# A nanobody against a bacterial NAD(P)-binding domain

## The starting design

The starting design is a nanobody that sits against a mostly helical face of a bacterial NAD(P)-binding domain-containing protein.

Target: MTLPTGWLPEIGVIGTGRMGTRLAAMFARAGRRVILGSRDPRRAEAIVEALGVPRLHAGTYEDAASAPAVLPALFLRDELIQHLEALRGHLSGKLLIDISNPFNDDYSDFLTPWDGSSAELLQQQFPEARIVGAFKNVWSEVFDRPLFDGVTSDVLVTGDDELAKQAFLNLAADTPFRYLDAGPLRNSRTVERLTLLTGRLGRQLDIYPTMNWRLLGQTVKAA

Starting nanobody: EVQLVESGGGLVQPGGSLRLSCAASDYISSFFLMGWYRQAPGKGREFVAAIFSDESINYADSVKGRFTISRDNSKNTVYLQMNSLRAEDTAVYYCAAISLRGDPSVYWGQGTQVTVSS

In silico complex, binder last:
């Protein structure tokens, strides 16, 4: 990886899959310094070249993990924990942005019990990191065209570390979503399982996979 | 398999105009990005312009105000209108597309020569 002198990443995205590529592009287009990490450097380099977005560079998983914020874009069933274990030396004190949903292979159910979440599992396995759940409720295709007739949709953000949640919100500034603090990390149980309902409704209404949620409401006086 | 075919290159005098076309073998509305890149002799390939799936557009600083990217979904074609051409615009121009349906894939055309010469 060749970086300009003095250039420091703000966020490292691990994985060149559907979500990883979209999120790396989104953060870089919003002005963040991003490393897109891959085990195949030619793949990451080809993607970054074609994107043509300033502030986006290709690297290894280790290069991406060197950033102060790390976003693993890997599935739990594709050995997310094992890949993060290999990077453990980089994770102490890091903001770790968990986007994973614990789908089984055919997307029919979750690998986690009803009283657990992927986010909580990651925090248990990596207590030295500061886990924030984000984008779990957003299908990858939504990033391709994120406004629904000019209206932003919601990203539900969970975490037990309030400073880590604020750091995430700062990184996400100027991206085309409304970000809602959805409370403690255990609320990831609800946010992750919302995707099962969202997927079902999306297919039933013939809008899959380009659908998302917007919490509507009216401001309560003296809030 | 996606195929991209560029056309519209040629020889033009400084200050002239050319319009490049890139025809795709698949619906261009399905790509995350389509764009134009160029490679001058002895140099690396450089970004020129891109249009994203949300219709936002980026230009390299060196071409802003002179080049315009556009697309016509009904013709599966992306265009690059090049005005006020200069000698330094001489290059092979490549069309590229990124698909994020399934595993991310990058497709390149074979290129079309643009020569700006007095």
């Amino acid at each position: 990886m060749t970086l300009p002198t003095g250039w420091l990443p703000e966020i490292g995205v691990i994985g060149t899959g559907r979500m990883g590529t979209r999120l790396a592009a989104m953060f870089a287009r919003a002005g963040r310094r991003v490393i897109l990490g891959s085990r195949d450097p030619r793949r990451a380099e080809a993607i970054v070249e074609a994107l043509g977005v300033p502030r986006l560079h290709a690297g290894t998983y280790e290069d991406a993990a060197s950033a102060p914020a790390v976003l693993p874009a890997l599935f739990l069933r594709d050995e997310l924990i094992q890949h993060l274990e290999a990077l453990r030396g980089h994770l102490s004190g890091k903001l770790l942005i968990d986007i994973s949903n614990p789908f089984n292979d055919d997307y029919s159910d979750f690998l986690t019990p009803w009283d657990g979440s992927s986010a909580e599992l990651l925090q248990q396995q990596f207590p030295e990191a500061r886990i924030v759940g984000a984008f779990k409720n957003v299908w990858s295709e939504v990033f391709d065209r994120p406004l629904f007739d000019g209206v932003t949709s919601d990203v539900l953000v969970t975490g037990d570390d309030e400073l880590a949640k604020q750091a995430f919100l700062n990184l996400a500034a100027d991206t085309p979503f409304r970000y809602l603090d959805a409370g403690p990390l255990r609320n990831s149980r609800t946010v992750e399982r919302l995707t099962l309902l969202t997927g079902r409704l999306g297919r039933q209404l013939d809008i899959y996979p380009t659908m998302n949620w917007r919490l509507l409401g009216q401001t309560v006086k003296a809030a | 398999e996606v195929q991209l075919v560029e056309s519209g290159g040629g020889l033009v005098q400084p200050g002239g105009s050319l319009r490049l076309s890139c025809a795709a073998s698949d619906y261009i509305s399905s790509f995350f990005l389509m764009g134009w890149y160029r490679q001058a002799p002895g140099k690396g390939r450089e970004f020129v312009a891109a249009i994203f799936s949300d219709e936002s557009i980026n230009y390299a600083d060196s071409v802003k105000g002179r080049f315009t990217i556009s697309r016509d979904n009904s013709k599966n074609t992306v265009y690059l209108q090049m005005n006020s051409l200069r000698a330094e615009d001489t290059a092979v121009y490549y069309c590229a597309a990124i698909s994020l349906r399934g595993d991310p894939s990058v497709y390149w055309g074979q290129g079309t020569q643009v020569t700006v010469s007095s």

Residues are numbered sequentially along each chain, without an antibody numbering scheme. All structures and binding effects here are computed estimates, and only experiments could confirm them.

The binder's Phe32 and Leu33 in CDR1, with Ile98 in CDR3, gather around the target's Leu51. CDR2 makes mostly polar contacts with the target's Arg29, Asp144 and Arg145, while CDR3 also reaches target residues Thr16, Gly17, Thr21, Arg22 and Arg43. The framework contributes too: its Tyr37 hydrogen-bonds to the backbone of target Ala50, and its Arg45 forms a salt bridge with target Glu49.

Each mutant is built on the current lead, the best design so far, and compared with it. Mutations are always in the binder.

## CDR2 beside the target's Arg29 and Asp144

With Ser53→Glu, the binder is expected to bind much less tightly. Ser53 packs against target Asp144 and hydrogen-bonds to its backbone, while the serine's own backbone bonds to target Arg145. The mutant has no reliable modelled pose. Glutamate is probably too long for this spot, and it brings negative charge close to an aspartate.

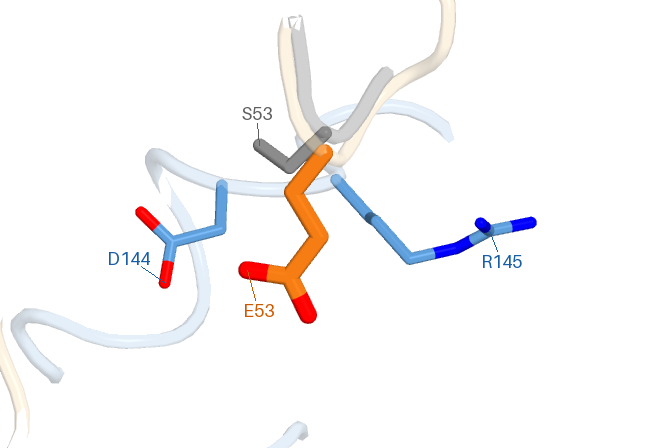
Ser53→Glu beside target Asp144 and Arg145, with the old side chain in gray, the new one in orange and target residues in blue. The close-ups each come from a single predicted structure, whose polar contacts are dashed; the text follows the consensus of the predictions, so the two can differ.

From what the model says, Phe52→Trp likely enhances binding greatly. Phenylalanine at this CDR2 position touches only target Arg29, whereas tryptophan also reaches Ala25, Leu51 and Val53. Elsewhere, the binder's Phe32 gains contact with target Arg22, and its Pro104 with target Arg18. The larger ring system plausibly covers nonpolar surface that was left exposed. This mutant becomes the current lead.

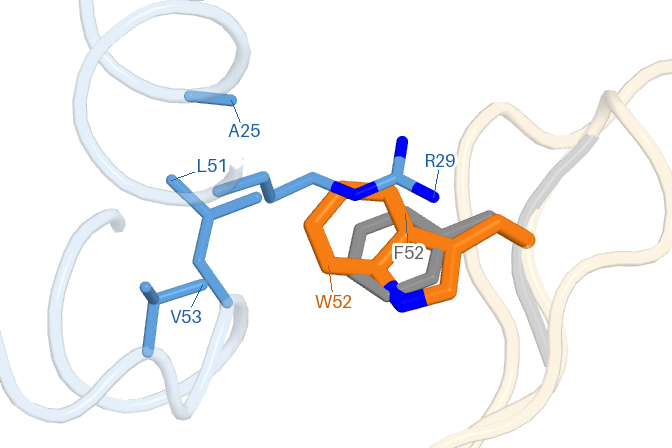
Phe52→Trp with target Ala25, Arg29, Leu51 and Val53.

Glu55→Asp is predicted to neither help nor hurt binding. Both acids form a salt bridge with target Arg145, whose long, flexible side chain can presumably accommodate the shorter partner. The lead keeps Glu55.

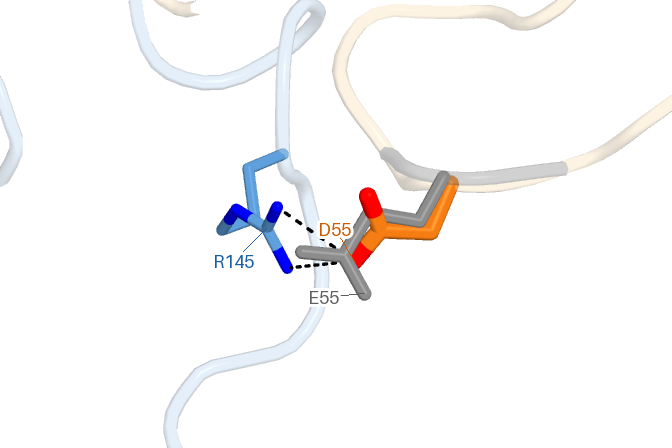
Glu55→Asp with target Arg145.

If the binder undergoes Ser53→Tyr, its complex with the target is predicted to form far less readily. Serine's close fit against target Asp144 and Arg145 gives way to an uncertain pose. Tyrosine is neutral and retains a hydroxyl, so bulk alone may be enough to disrupt this site. Ser53 stays.

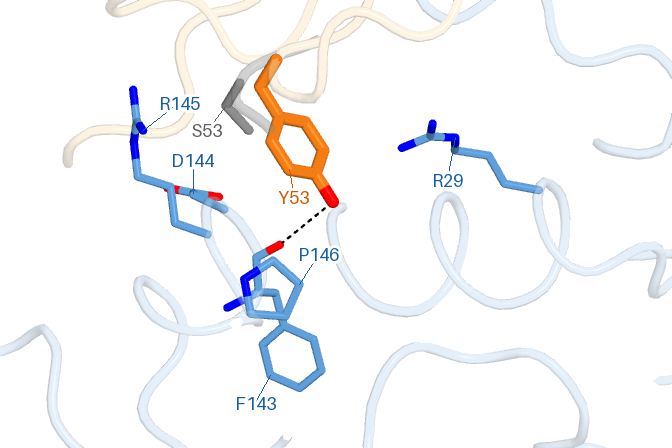
Ser53→Tyr among target Arg29, Phe143, Asp144, Arg145 and Pro146.

## CDR3 near the target's Arg43

With Pro104→Asn, the binder is expected to bind much less tightly. Proline packs against target Thr16, Gly17 and Arg18. Asparagine replaces that packing with hydrogen bonds to the Thr16 and Gly17 backbone. The backbone bond from position 104 to target Arg43 survives, and the binder's Asp103 adds another. New hydrogen bonds must compete with water, and here they probably fail to repay the loss of proline's packing and rigidity. The lead keeps Pro104.

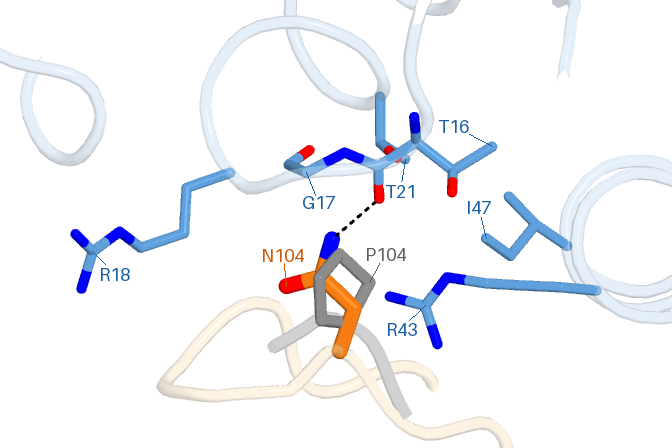
Pro104→Asn with target Thr16, Gly17, Arg18, Thr21, Arg43 and Ile47.

From what the model says, Met34→Val together with Asp103→Glu likely enhances binding. Position 34, in CDR1, has no consistent target contact with either side chain. In CDR3, Asp103 only grazes target Arg43, while the longer glutamate packs against it and forms a salt bridge. That is an appealing explanation, but neither mutation is tested alone, so the gain belongs to the pair. Both enter the current lead.

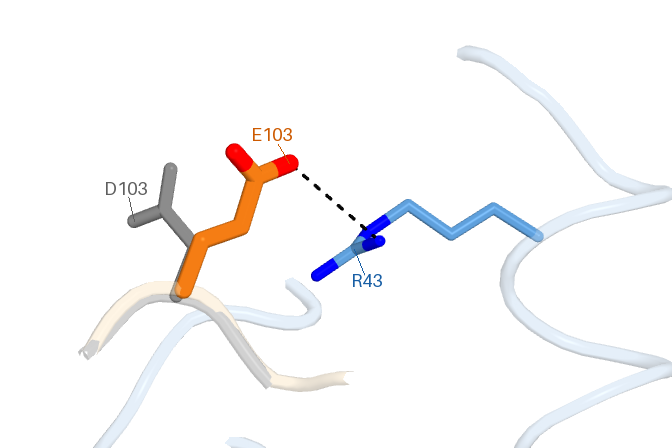
Asp103→Glu with target Arg43.

## The patch around the target's Leu51

Ile98→Lys is predicted to hurt binding severely. Ile98 rests on target Ala50 and Leu51, and with lysine the complex cannot be modelled with confidence. The likely cost is burying a charge against nonpolar side chains that cannot compensate for lost water. The mutation is dropped.

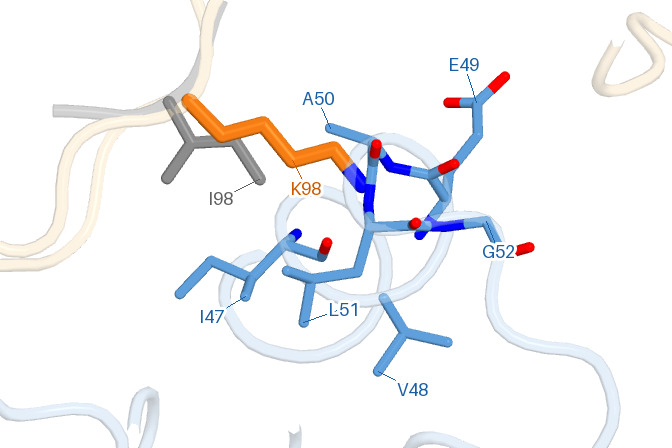
Ile98→Lys, laid onto the earlier design's pose, with target Ile47, Val48, Glu49, Ala50, Leu51 and Gly52.

If the binder undergoes Ile98→Val, the modelled complex forms about as readily. Valine is one carbon smaller but still contacts target Ala50 and Leu51. The site seems to tolerate a little less volume provided the side chain remains nonpolar. The lead is unchanged.

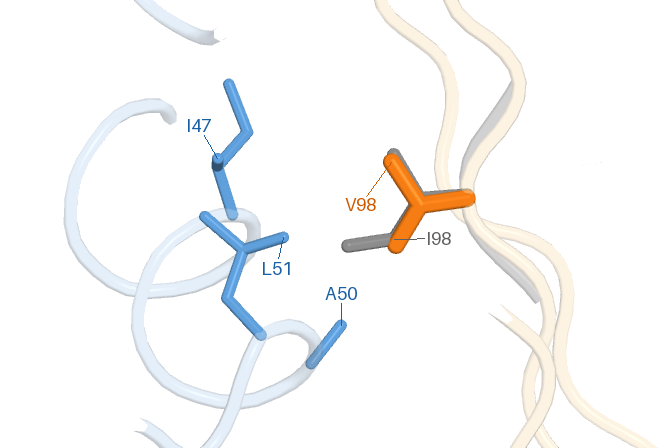
Ile98→Val with target Ile47, Ala50 and Leu51.

With Trp52→Tyr, the binder is expected to bind far less tightly. Tyrosine keeps the contact with target Arg29 and hydrogen-bonds to the backbone of target Leu51, but gives up tryptophan's packing on Ala25, Leu51 and Val53. The binder's Phe32 also loses target Arg22. Both single-ring residues fall well short of tryptophan, which suggests that broad coverage matters more here than a hydrogen bond. Trp52 stays.

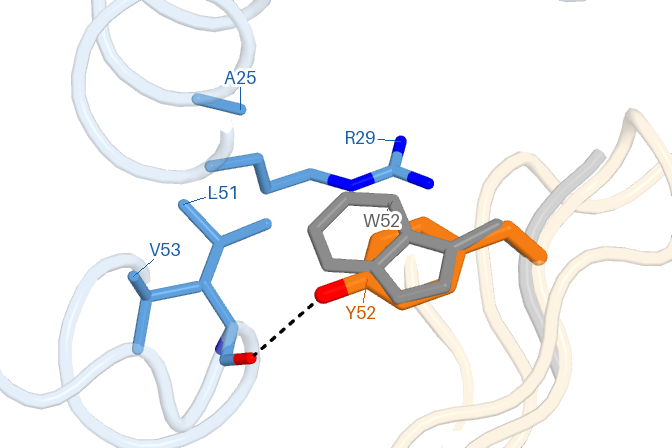
Trp52→Tyr with target Ala25, Arg29, Leu51 and Val53.

## CDR1, CDR3 and their neighbors

From what the model says, Leu100→Ile likely has little effect on binding. Both isomers pack against target Thr21 and Arg22. The backbone hydrogen bond from position 100 to Arg22 disappears, while the binder's Pro104 gains contact with Thr21. These small shifts may offset each other, and the lead keeps Leu100.

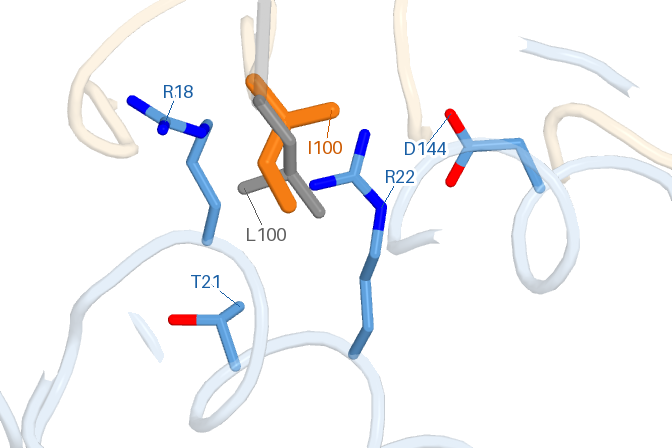
Leu100→Ile with target Arg18, Thr21, Arg22 and Asp144.

Leu33→Val combined with Ser53→Tyr is predicted to hurt binding badly. In the lead, Leu33 touches target Leu51 and Ser53 fits against target Asp144, but the double mutant has no dependable pose. Tyr53 alone had a similar effect in an earlier lead, so it could account for the result, leaving the effect of Val33 unknown. Neither is kept.

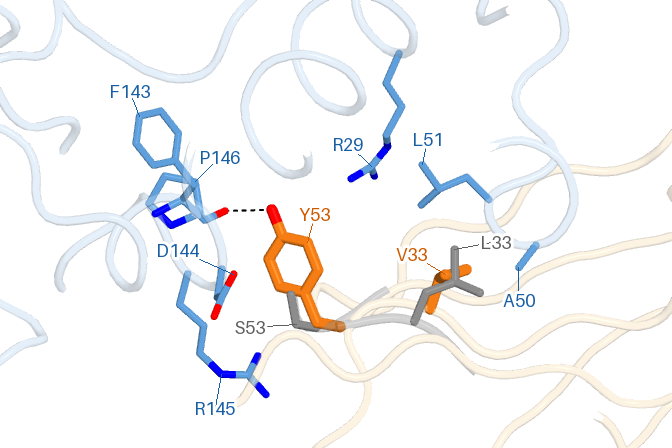
Ser53→Tyr and Leu33→Val with target Arg29, Ala50, Leu51, Phe143, Asp144, Arg145 and Pro146.

If the binder undergoes Phe32→Met and Gly102→Gln, its complex is expected to form less readily. Phe32 spans target Arg22, Ala25, Leu51 and Asp144. Methionine retains Arg22 and Leu51 and picks up Thr21, but misses Ala25 and Asp144. Position 102 only brushes target Arg18, before and after. The binder also loses Asp54's salt bridge to target Arg29 and Leu100's backbone bond to target Arg22. Either losing the flat ring or restricting a flexible glycine could be responsible, and both mutations are set aside.

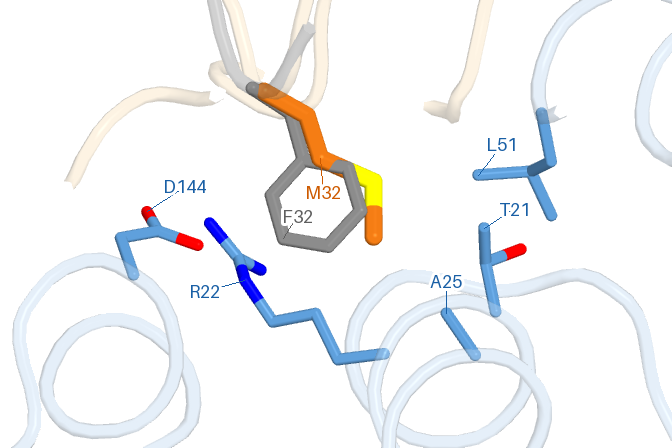
Phe32→Met with target Thr21, Arg22, Ala25, Leu51 and Asp144.

## The polar side chains of CDR2

With Ser53→Thr, the binder is expected to bind less tightly. Threonine keeps the packing on target Asp144 and the backbone bond to target Arg145, but loses serine's hydrogen bond to the Asp144 backbone. The neighboring Asp54 now packs on Arg145 and loses its salt bridge to target Arg29. Even one extra methyl group appears to crowd the site, though less severely than glutamate or tyrosine. Ser53 stays.

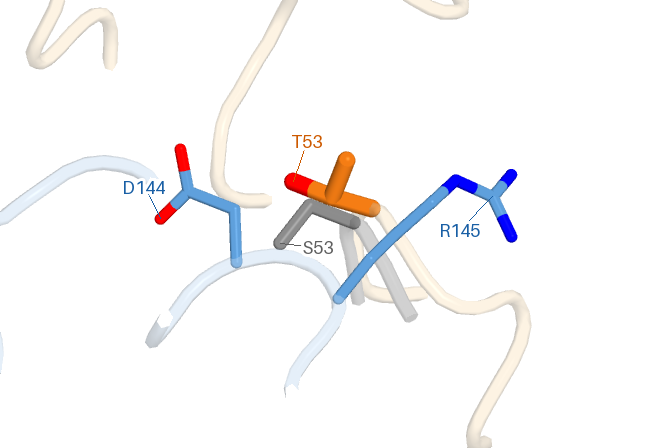
Ser53→Thr with target Asp144 and Arg145.

From what the model says, Ser56→Arg likely leaves binding about the same. A hydrogen bond to target Arg29 is replaced by a positive charge close to that same arginine. This looks unfavorable, and the contacts do not explain why it is tolerated. The lead keeps Ser56.

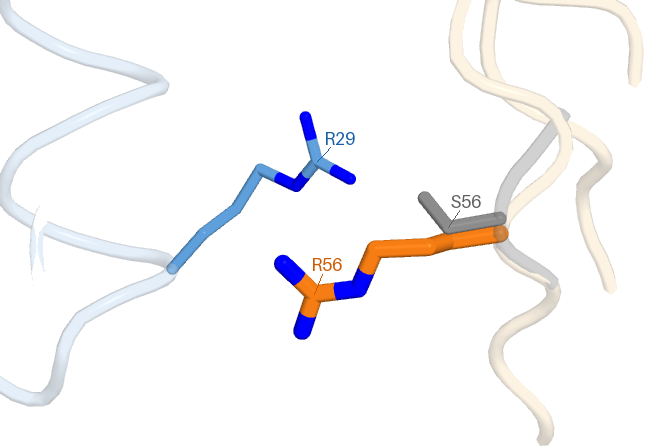
Ser56→Arg with target Arg29.

## The base of CDR3

Ile98→Leu is predicted to help binding. Isoleucine contacts target Ala50 and Leu51, while leucine contacts only Leu51, so the contacts alone do not explain the gain. Leucine branches farther from the backbone than isoleucine or valine and may fit more comfortably while keeping the site nonpolar. This mutant becomes the current lead.

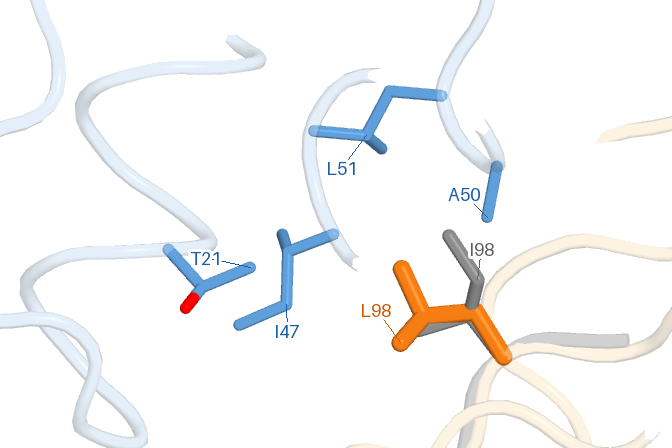
Ile98→Leu with target Thr21, Ile47, Ala50 and Leu51.

## The whole interface

The best design overall carries Met34→Val, Phe52→Trp, Ile98→Leu and Asp103→Glu. Its interface is modelled with confidence, and it is predicted to bind far better than the starting nanobody.

Best design: EVQLVESGGGLVQPGGSLRLSCAASDYISSFFLVGWYRQAPGKGREFVAAIWSDESINYADSVKGRFTISRDNSKNTVYLQMNSLRAEDTAVYYCAALSLRGEPSVYWGQGTQVTVSS

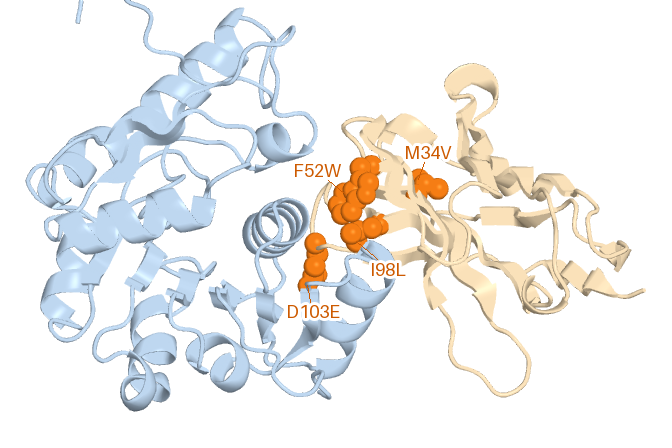
The whole final complex, with the target in pale blue, the binder in pale orange and side chains that differ from the start as orange spheres.

The predictions favor nonpolar coverage around the target's Ala25, Leu51 and Val53. On the binder, that means tryptophan at 52 and an aliphatic residue at 98, preferably leucine, alongside the retained Phe32 and Leu33. Position 100 accepts leucine or isoleucine, and proline suits 104.

Around this core, they favor a small serine at binder position 53, against the backbone of target Asp144. Acidic residues meet the target's arginines: Asp54 pairs with Arg29, either acid at 55 with Arg145, and Glu103 with Arg43, although Glu103 is supported only together with Val34. Position 56 appears more forgiving, and the framework contacts with target Glu49 and Ala50 persist but are untested.

The changes to avoid, on these predictions, are a larger side chain at 53, a positive charge at 98, and trading packing for a hydrogen bond at 52 or 104.